# Designing a minibinder for pyridoxamine 5'-phosphate oxidase

The target is pyridoxamine 5'-phosphate oxidase from Alcaligenaceae, possibly just one domain of it.

Target sequence: MSEQSELLKHLQQLLRSKRSASFATLTNQGEPFVSMVPFAIDTQHAHFVIHISEFAAHTRYLLQRPTASLMLCTSEEEDKPVHDLSRVTFQVNAIAQERGTTSWAYYRDVYLNRFPDVEFMTHFKDFNFFALEITRIRQVAGFGAAKTLDVSEVQSLIKTL

Starting binder, 91 residues: MKISYGVDENGNPYIYDEEEGVRIYQVTDEDGNEVTLDIKPGELDLEDFKQLLEALEQFRETLKERGASPKLIYHIELAIENVKENIEQLE

Co-folded model of the target and the binder:
Amino acid sequence: MSEQSELLKHLQQLLRSKRSASFATLTNQGEPFVSMVPFAIDTQHAHFVIHISEFAAHTRYLLQRPTASLMLCTSEEEDKPVHDLSRVTFQVNAIAQERGTTSWAYYRDVYLNRFPDVEFMTHFKDFNFFALEITRIRQVAGFGAAKTLDVSEVQSLIKTL
Amino acid sequence: MKISYGVDENGNPYIYDEEEGVRIYQVTDEDGNEVTLDIKPGELDLEDFKQLLEALEQFRETLKERGASPKLIYHIELAIENVKENIEQLE
């Protein structure tokens, strides 16, 4: 309880401070492909939200295979050992949001709440919103413990953000 | 798909799908603040992406000459880089 409560506090801080993540998808051949995505947080449904172009390779891969991973890591600092970096990996399923629907408008508002300066990009029809539903969480805290976190507890945490 | 580049009567650039008879990438206001695209990238092959790259590069140059906003230029540059990535993945 105390150790897991401390891990959840570390996760909360990471989710509040990081606005971009490493994003892993599978190519059509089943090979890993890693890119970077900015993300927002849907605190009502405990989803991540991304806004990516149909021209981007990760979008094509995601539409073919909606399984992906999202990894957040604290920033490197010159005086800190890299092996102490706190990081978390989320396994996710992507749910494309169809333009013109209520769901699309909802996720647009969630995304723009975090990134108000990119409102102009929501007018580009080649960009799509995806809701990323969390299926598994693996955390590595700075004190060396790797743990699989309970999805429902993480979802409850996200809903309090 | 057969993709061509054009400029309308107001000097606004567009990209045209000659087979479907529609504009697939165009500026939607005079200030260049909104660009629409009606293309389905999952339906494009390597030769389509190469044609699209060439058209987007001309689109960008026309917008730069018109003094388009940095936000619109950013979008076009991002589209160009994404199309280049698709070409690399398909070659």
């Amino acid at each position: 309880m105390s150790e897991q409560s401390e891990l959840l506090k570390h996760l909360q801080q990471l989710l509040r401070s990081k606005r971009s993540a490493s994003f892993a998808t599978l190519t059509n051949q089943g090979e890993p492909f890693v890119s970077m995505v900015p993300f927002a947080i849907d605190t009502q449904h405990a989803h991540f939200v991304i806004h990516i172009s149909e021209f981007a390779a990760h979008t094509r891969y995601l539409l073919q295979r909606p399984t992906a991973s999202l990894m957040l890591c604290t920033s490197e600092e010159e005086d800190k050992p890299v092996h102490d970096l706190s990081r978390v990996t989320f396994q996710v399923n992507a749910i494309a949001q169809e333009r013109g629907t209520t769901s699309w408008a909802y996720y647009r508002d969630v995304y723009l709440n975090r990134f108000p300066d990119v409102e102009f990009m929501t007018h580009f029809k080649d960009f799509n919103f995806f809701a990323l539903e969390i299926t598994r969480i693996r955390q590595v805290a700075g004190f060396g413990a790797a743990k699989t976190l309970d999805v429902s507890e993480v979802q409850s945490l996200i809903k309090t953000l | 798909m057969k993709i061509s580049y054009g400029v309308d009567e107001n000097g606004n650039p567009y990209i045209y799908d000659e087979e479907e008879g529609v504009r697939i990438y165009q500026v939607t206001d005079e200030d260049g603040n909104e660009v629409t695209l009606d293309i389905k990238p999952g339906e494009l092959d390597l030769e389509d992406f190469k044609q699209l790259l060439e058209a987007l590069e001309q689109f960008r140059e026309t917008l730069k000459e018109r003094g388009a906003s940095p936000k619109l230029i950013y979008h076009i540059e991002l589209a160009i880089e994404n199309v280049k990535e698709n070409i690399e993945q398909l070659e």

The target's site includes two loop stretches, E54 to A56 and F124 to D126, and nearby helical residues such as A57, R60, Y61, F120 and H123. The starting binder meets it mainly through helix 2, with help from strand 4, a loop and helix 1.

Every structure and binding outcome here is computed, not measured. Each design adds two swaps to the working design, the best so far, and is compared with it.

## G42→S and L78→A

Do these swaps strengthen binding?

Prediction: Yes, greatly. Loop residue G42 has no stable contact, whereas serine rests against the target's R60. On helix 2, shortening L78 gives up packing on the target's F127. Elsewhere, binder Y25 gains a hydrogen bond to target D126, and binder V35 pairs backbones with target K125. Removing bulk may let the strands settle closer, though either swap could be responsible. Both carry forward.

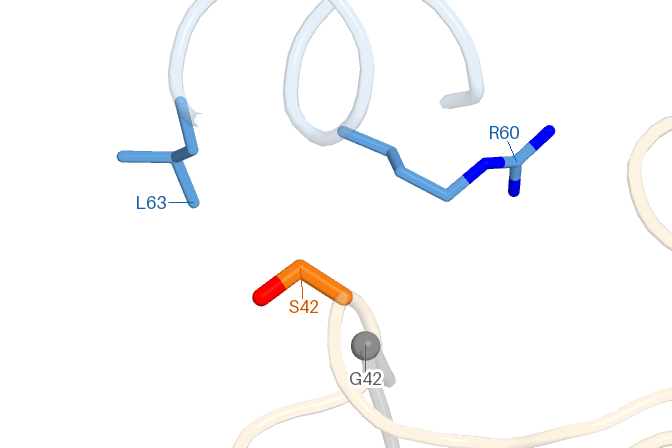
G42→S near target R60 and L63, with the old side chain gray, the new one orange and target residues blue. Only one of the repeated predictions is pictured each time, with dashes for its possible hydrogen bonds; the text goes by what most predictions agree on, which may be fewer bonds.

## L37→Y and F49→H

How do these swaps change affinity?

Prediction: They probably lower it sharply, and no reliable binding pose emerges. L37, on strand 4, lies against the target's E54, F55 and D126, where tyrosine may be too bulky. F49, on helix 1, has no consistent target contact, but a polar histidine could unsettle the binder's own packing. Both swaps are dropped.

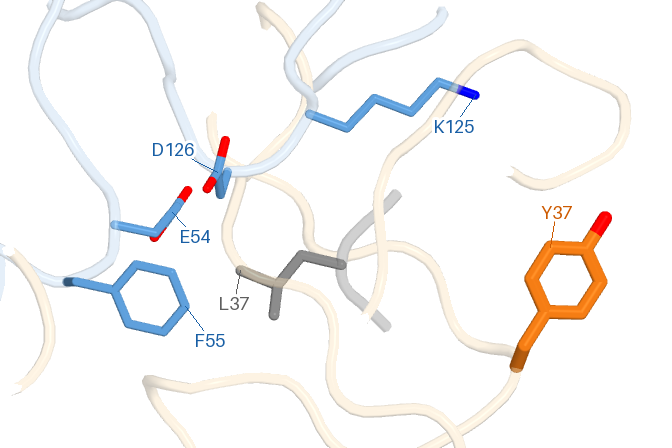
L37→Y, overlaid on the earlier pose, with target E54, F55, K125 and D126.

## N33→F and N82→I

Does this variant outperform the working design?

Prediction: No, it falls far behind, with no trustworthy pose. Loop residue N33 only grazes the target's H123 and F124, while N82, on helix 2, sits against target F55 and A56. Both swaps replace a polar amide with a hydrophobic group, perhaps a poor match beside exposed backbone. Neither is kept.

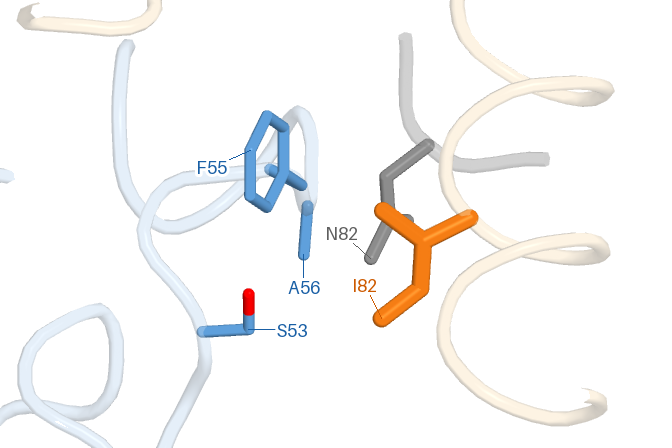
N82→I with target S53, F55 and A56.

## E34→D and A79→L

Does this pair tighten binding?

Prediction: No, binding weakens. In its loop, the shorter D34 still touches the target's H123 but loses the salt bridge to K125. On helix 2, L79 meets target F55 just as alanine does. The binder shifts, gaining a salt bridge from its K40 to target E54 while its Y25 leaves target F55 and D126. The larger leucine may force this move. The working design stays.

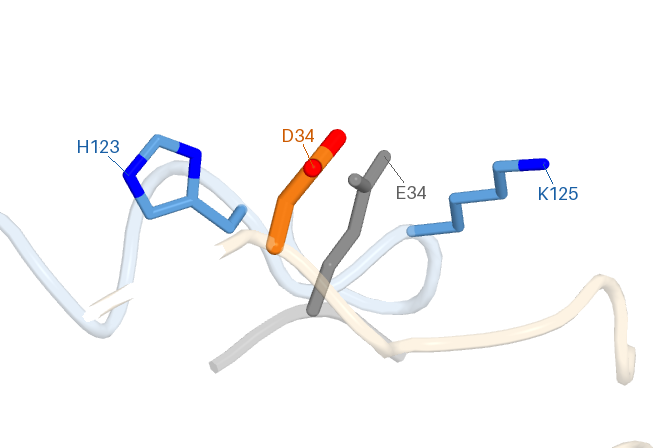
E34→D with target H123 and K125.

## V35→P and L37→M

What happens to affinity with these strand 4 swaps?

Prediction: It probably drops steeply. P35 still touches the target's F124, but the backbone hydrogen bond to K125 disappears, consistent with proline having no amide hydrogen. M37 picks up a backbone bond to that lysine but loses target E54. Binder Y25 also lets go of target D126, suggesting a disturbed strand arrangement. Neither swap stays.

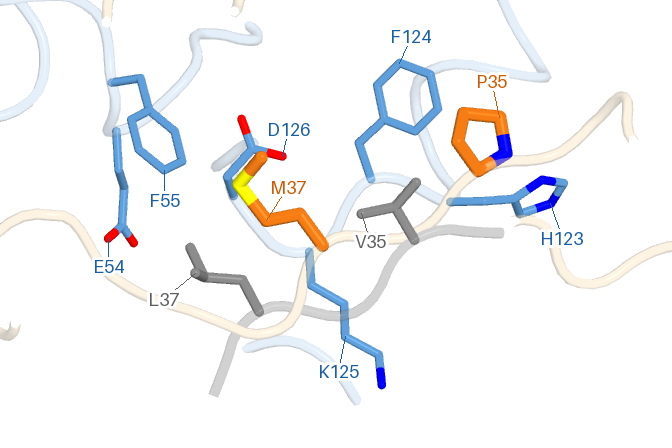
L37→M and V35→P with target E54, F55, H123, F124, K125 and D126.

## N82→E and N86→T

Is it fair to say this helix 2 variant beats the working design?

Prediction: Yes, it binds better. E82 keeps the packing on target F55 and A56. N86 hydrogen-bonds to the target's F55 backbone and to R60, whereas T86 bonds to the backbones of F55 and A57. R60 now bonds to the binder's loop backbone at P41, S42 and L44. The shorter threonine plausibly frees the arginine to reach those carbonyls, although glutamate may also contribute. Both swaps carry forward.

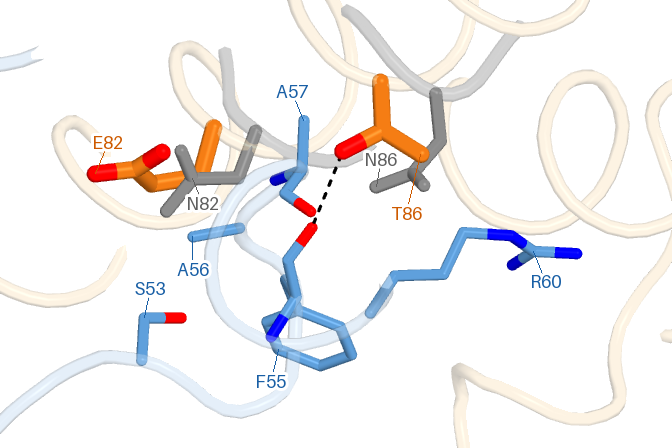
N86→T and N82→E with target S53, F55, A56, A57 and R60.

## L37→W and L44→W

Do two tryptophans strengthen binding?

Prediction: No, it becomes much weaker. W37 retains leucine's contacts and adds a hydrogen bond to target E54, while loop residue W44 keeps its backbone bond to target R60. However, binder V35 loses a backbone bond to target H123, and binder H75 stops packing on target D126. The large rings may crowd the fit. Both are discarded.

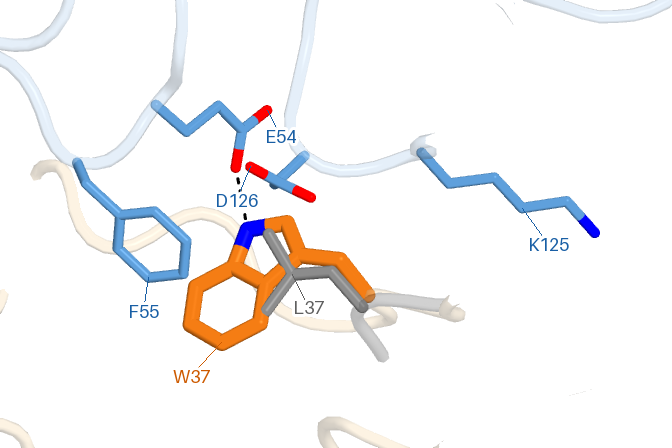
L37→W with target E54, F55, K125 and D126.

## P41→Q and L72→F

How does affinity respond to these swaps?

Prediction: It probably falls a long way, and the pose becomes uncertain. P41 nestles against the target's E54 and F55 and offers its backbone to R60, so a flexible glutamine may cost the loop a useful shape. L72, on helix 2, only brushes target F124, and the effect of enlarging it is unclear. The working design stands.

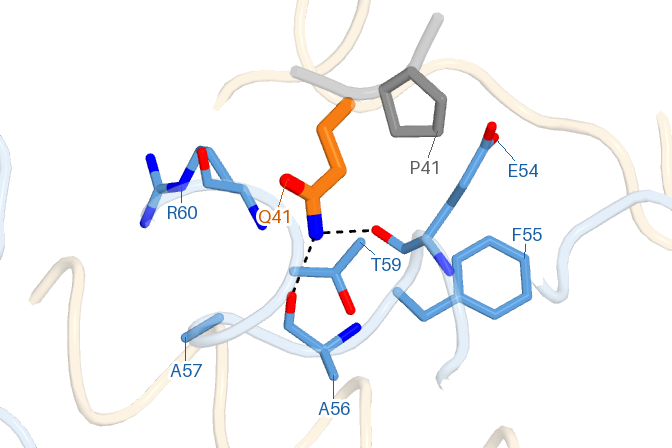
P41→Q with target E54, F55, A56, A57, T59 and R60.

## D38→K and T86→N

Does this variant bind better than the working design?

Prediction: No, it does far worse. Loop position 38 makes no lasting target contact with either charge. N86 gives up the target's A57 backbone and reclaims R60, and the bonds from R60 to binder P41, S42 and L44 all vanish. This supports the idea that asparagine competes with the loop for the arginine. Neither swap is kept.

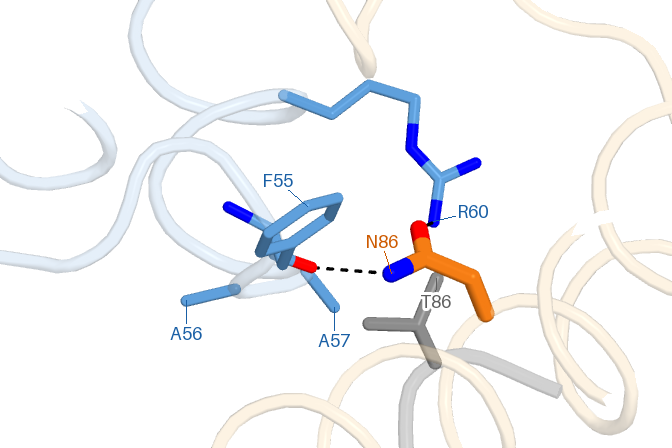
T86→N with target F55, A56, A57 and R60.

## V35→L and P41→E

Do these swaps improve binding?

Prediction: No, it weakens drastically, leaving no dependable pose. V35 touches the target's F124 and pairs with the backbones of H123 and K125, and leucine is generally less suited to a strand. E41 removes the loop's rigid ring and would put a negative charge near target E54. Either could be damaging, and both are dropped.

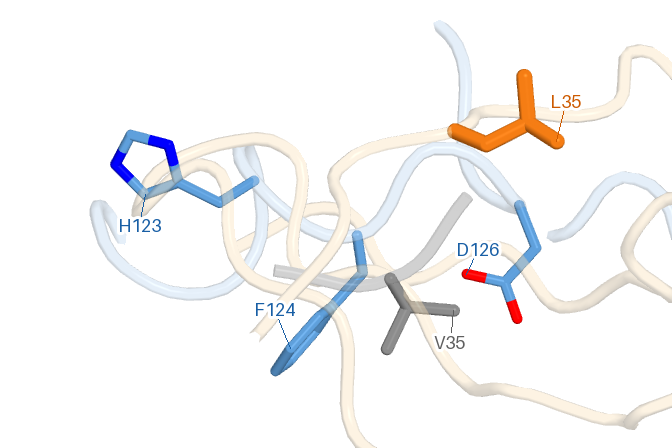
V35→L, overlaid on the earlier pose, with target H123, F124 and D126.

## P41→L and T86→N

How does this pair affect affinity?

Prediction: It probably lowers it greatly. L41 keeps the target's F55 but loses E54 and R60. N86 again bonds to R60, which also releases binder S42 and L44. Seeing this pattern with two different partner swaps points toward position 86, though losing proline may add to the cost. The working design is unchanged.

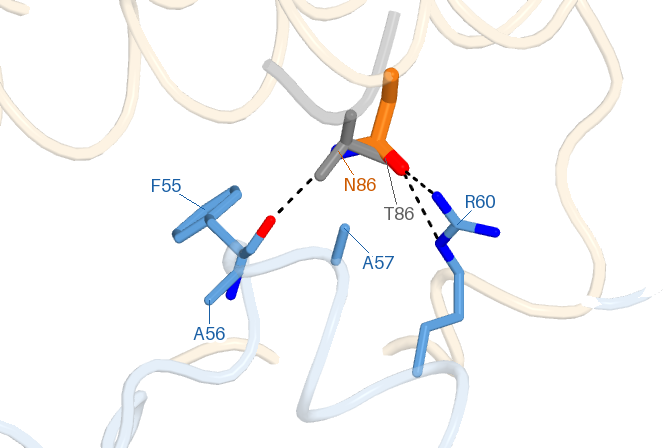
T86→N beside target F55, A56, A57 and R60.

## E34→D and F49→H

Does this combination outdo the working design?

Prediction: No, it trails by a wide margin. D34 scarcely reaches the target's K125, again losing the salt bridge. H49 loses phenylalanine's faint contacts with target F55 and R60. Binder V35 also loses its bond to target H123, and binder Q89 leaves target A57. Both swaps have appeared in other weaker designs, so the blame cannot be divided. Neither stays.

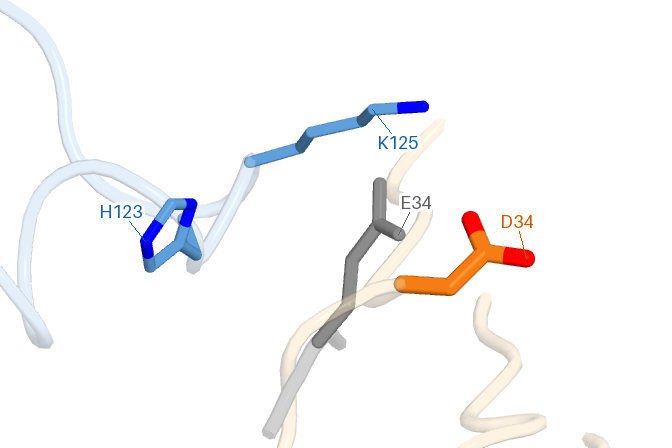
E34→D beside target H123 and K125.

## Y25→M and T86→I

Do these swaps make binding stronger?

Prediction: No, it is far weaker, and no convincing pose forms. Y25, on strand 3, packs against the target's F55 and D126 and hydrogen-bonds to the latter. T86 bonds to the target's backbone. Each swap removes a hydroxyl, and hydrophobic side chains probably cannot stand in for these polar anchors. Both are set aside.

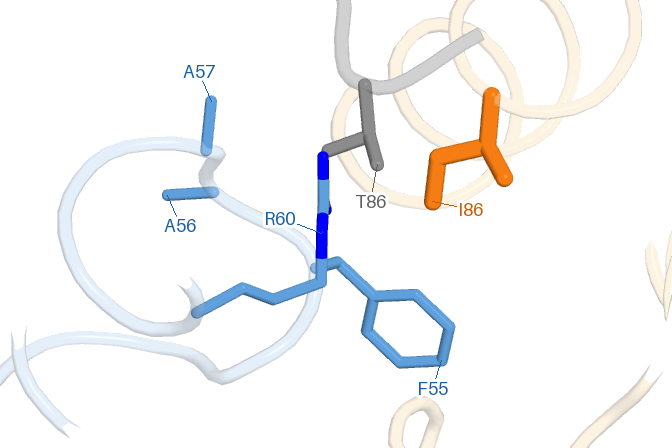
T86→I with target F55, A56, A57 and R60.

## L56→F and R66→K

What do these helix 1 swaps do to affinity?

Prediction: They probably raise it. Binder L56 has no regular target contact, but phenylalanine reaches the target's F55. Position 66 stays out of contact and keeps its positive charge. The new aromatic packing is the likelier cause, though it is not tested alone. The gain comes despite binder A79 leaving target F55 and binder V35 losing its bond to target H123. Both swaps carry forward.

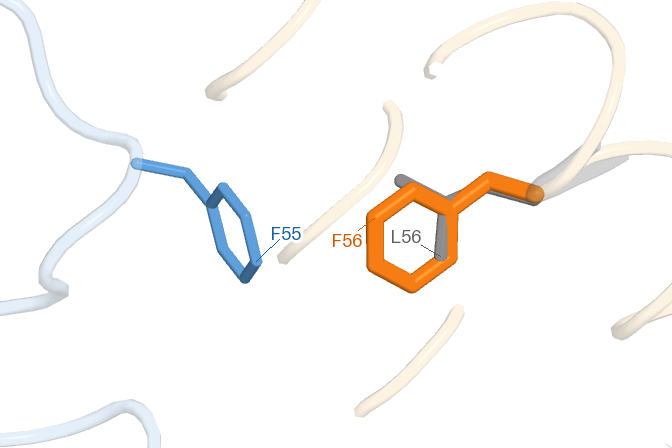
L56→F with target F55.

## L44→W and E82→S

Is this variant a better binder than the working design?

Prediction: No, it underperforms. W44 keeps the backbone bond to target R60, and S82 still touches target F55 and A56. Binder L72 gains target F124 and binder E85 gains target A57, but binder H75 stops packing on target D126, as in the other W44 design. These mixed changes do not clearly explain the decline. Both swaps are dropped.

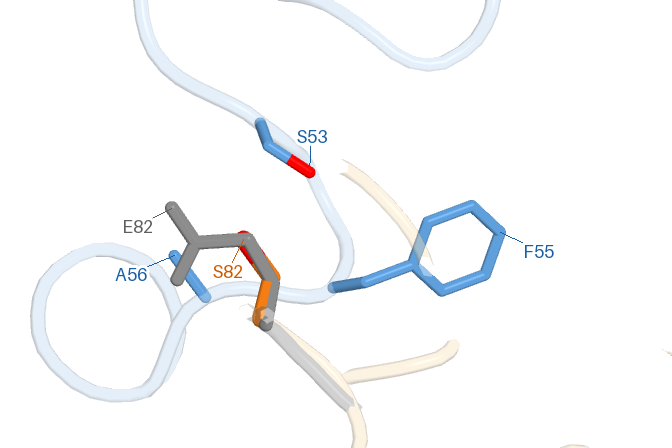
E82→S with target S53, F55 and A56.

## E34→T and S42→A

Do these loop swaps strengthen binding?

Prediction: No, it stays about the same. T34 trades the salt bridge with target K125 for a hydrogen bond to the H123 backbone and packing on H123 and F124, which may compensate. A42 keeps both of serine's contacts with target R60, so the hydroxyl seems dispensable. The working design is retained.

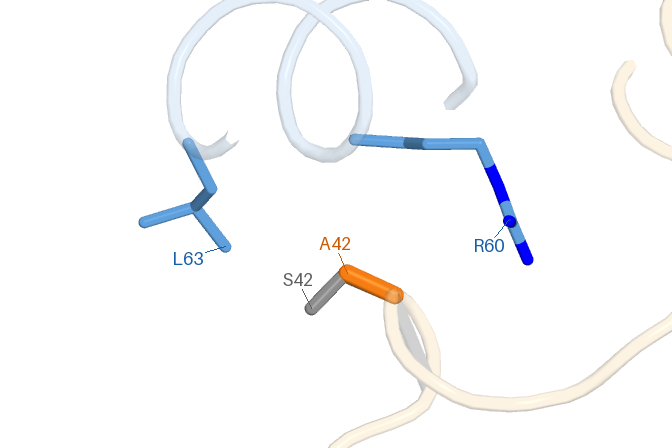
S42→A with target R60 and L63.

## The best design

The design from L56→F and R66→K is the best overall, and it also carries G42→S, L78→A, N82→E and N86→T. It is predicted to bind far better than the start, with a confidently modelled interface.

Final sequence: MKISYGVDENGNPYIYDEEEGVRIYQVTDEDGNEVTLDIKPSELDLEDFKQLLEAFEQFRETLKEKGASPKLIYHIEAAIEEVKETIEQLE

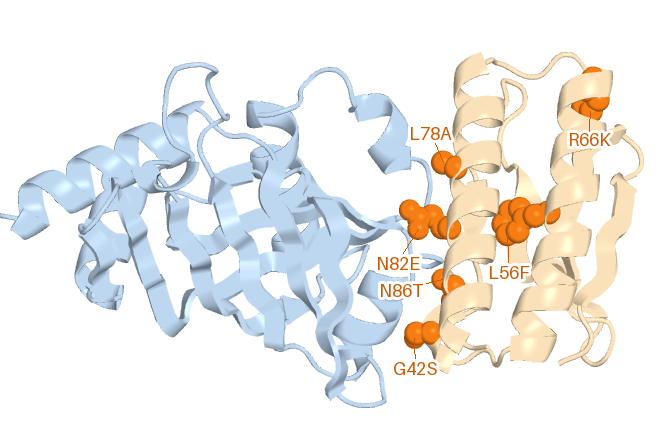
The final complex, with the target pale blue, the binder pale orange and side chains that differ from the start as orange spheres.

## What this target wants

The predictions favor surrounding the target's F55 with hydrophobic and aromatic side chains, here the binder's Y25, L37, P41, L52, F56 and V83. At target R60, they favor backbone bonds from binder positions 41, 42 and 44, with proline at 41 and serine or alanine at 42. Threonine at 86 appears to allow this while bonding to the target's F55 and A57 backbone. Nearby, binder E82 packs on target F55 and A56, and binder Q89 bonds to target Y61.

Along the target's other loop, the favored designs pair V35 with the K125 backbone and offer hydrogen bonds to D126 from Y25 and H75. Binder position 34 accepts glutamate or threonine, and 78 can be as small as alanine.

Because swaps come in pairs, the cautions are tentative. The predictions favor keeping Y25, V35, L37 and P41, and avoiding asparagine or isoleucine at 86, aspartate at 34, tryptophan at 44 and histidine at 49.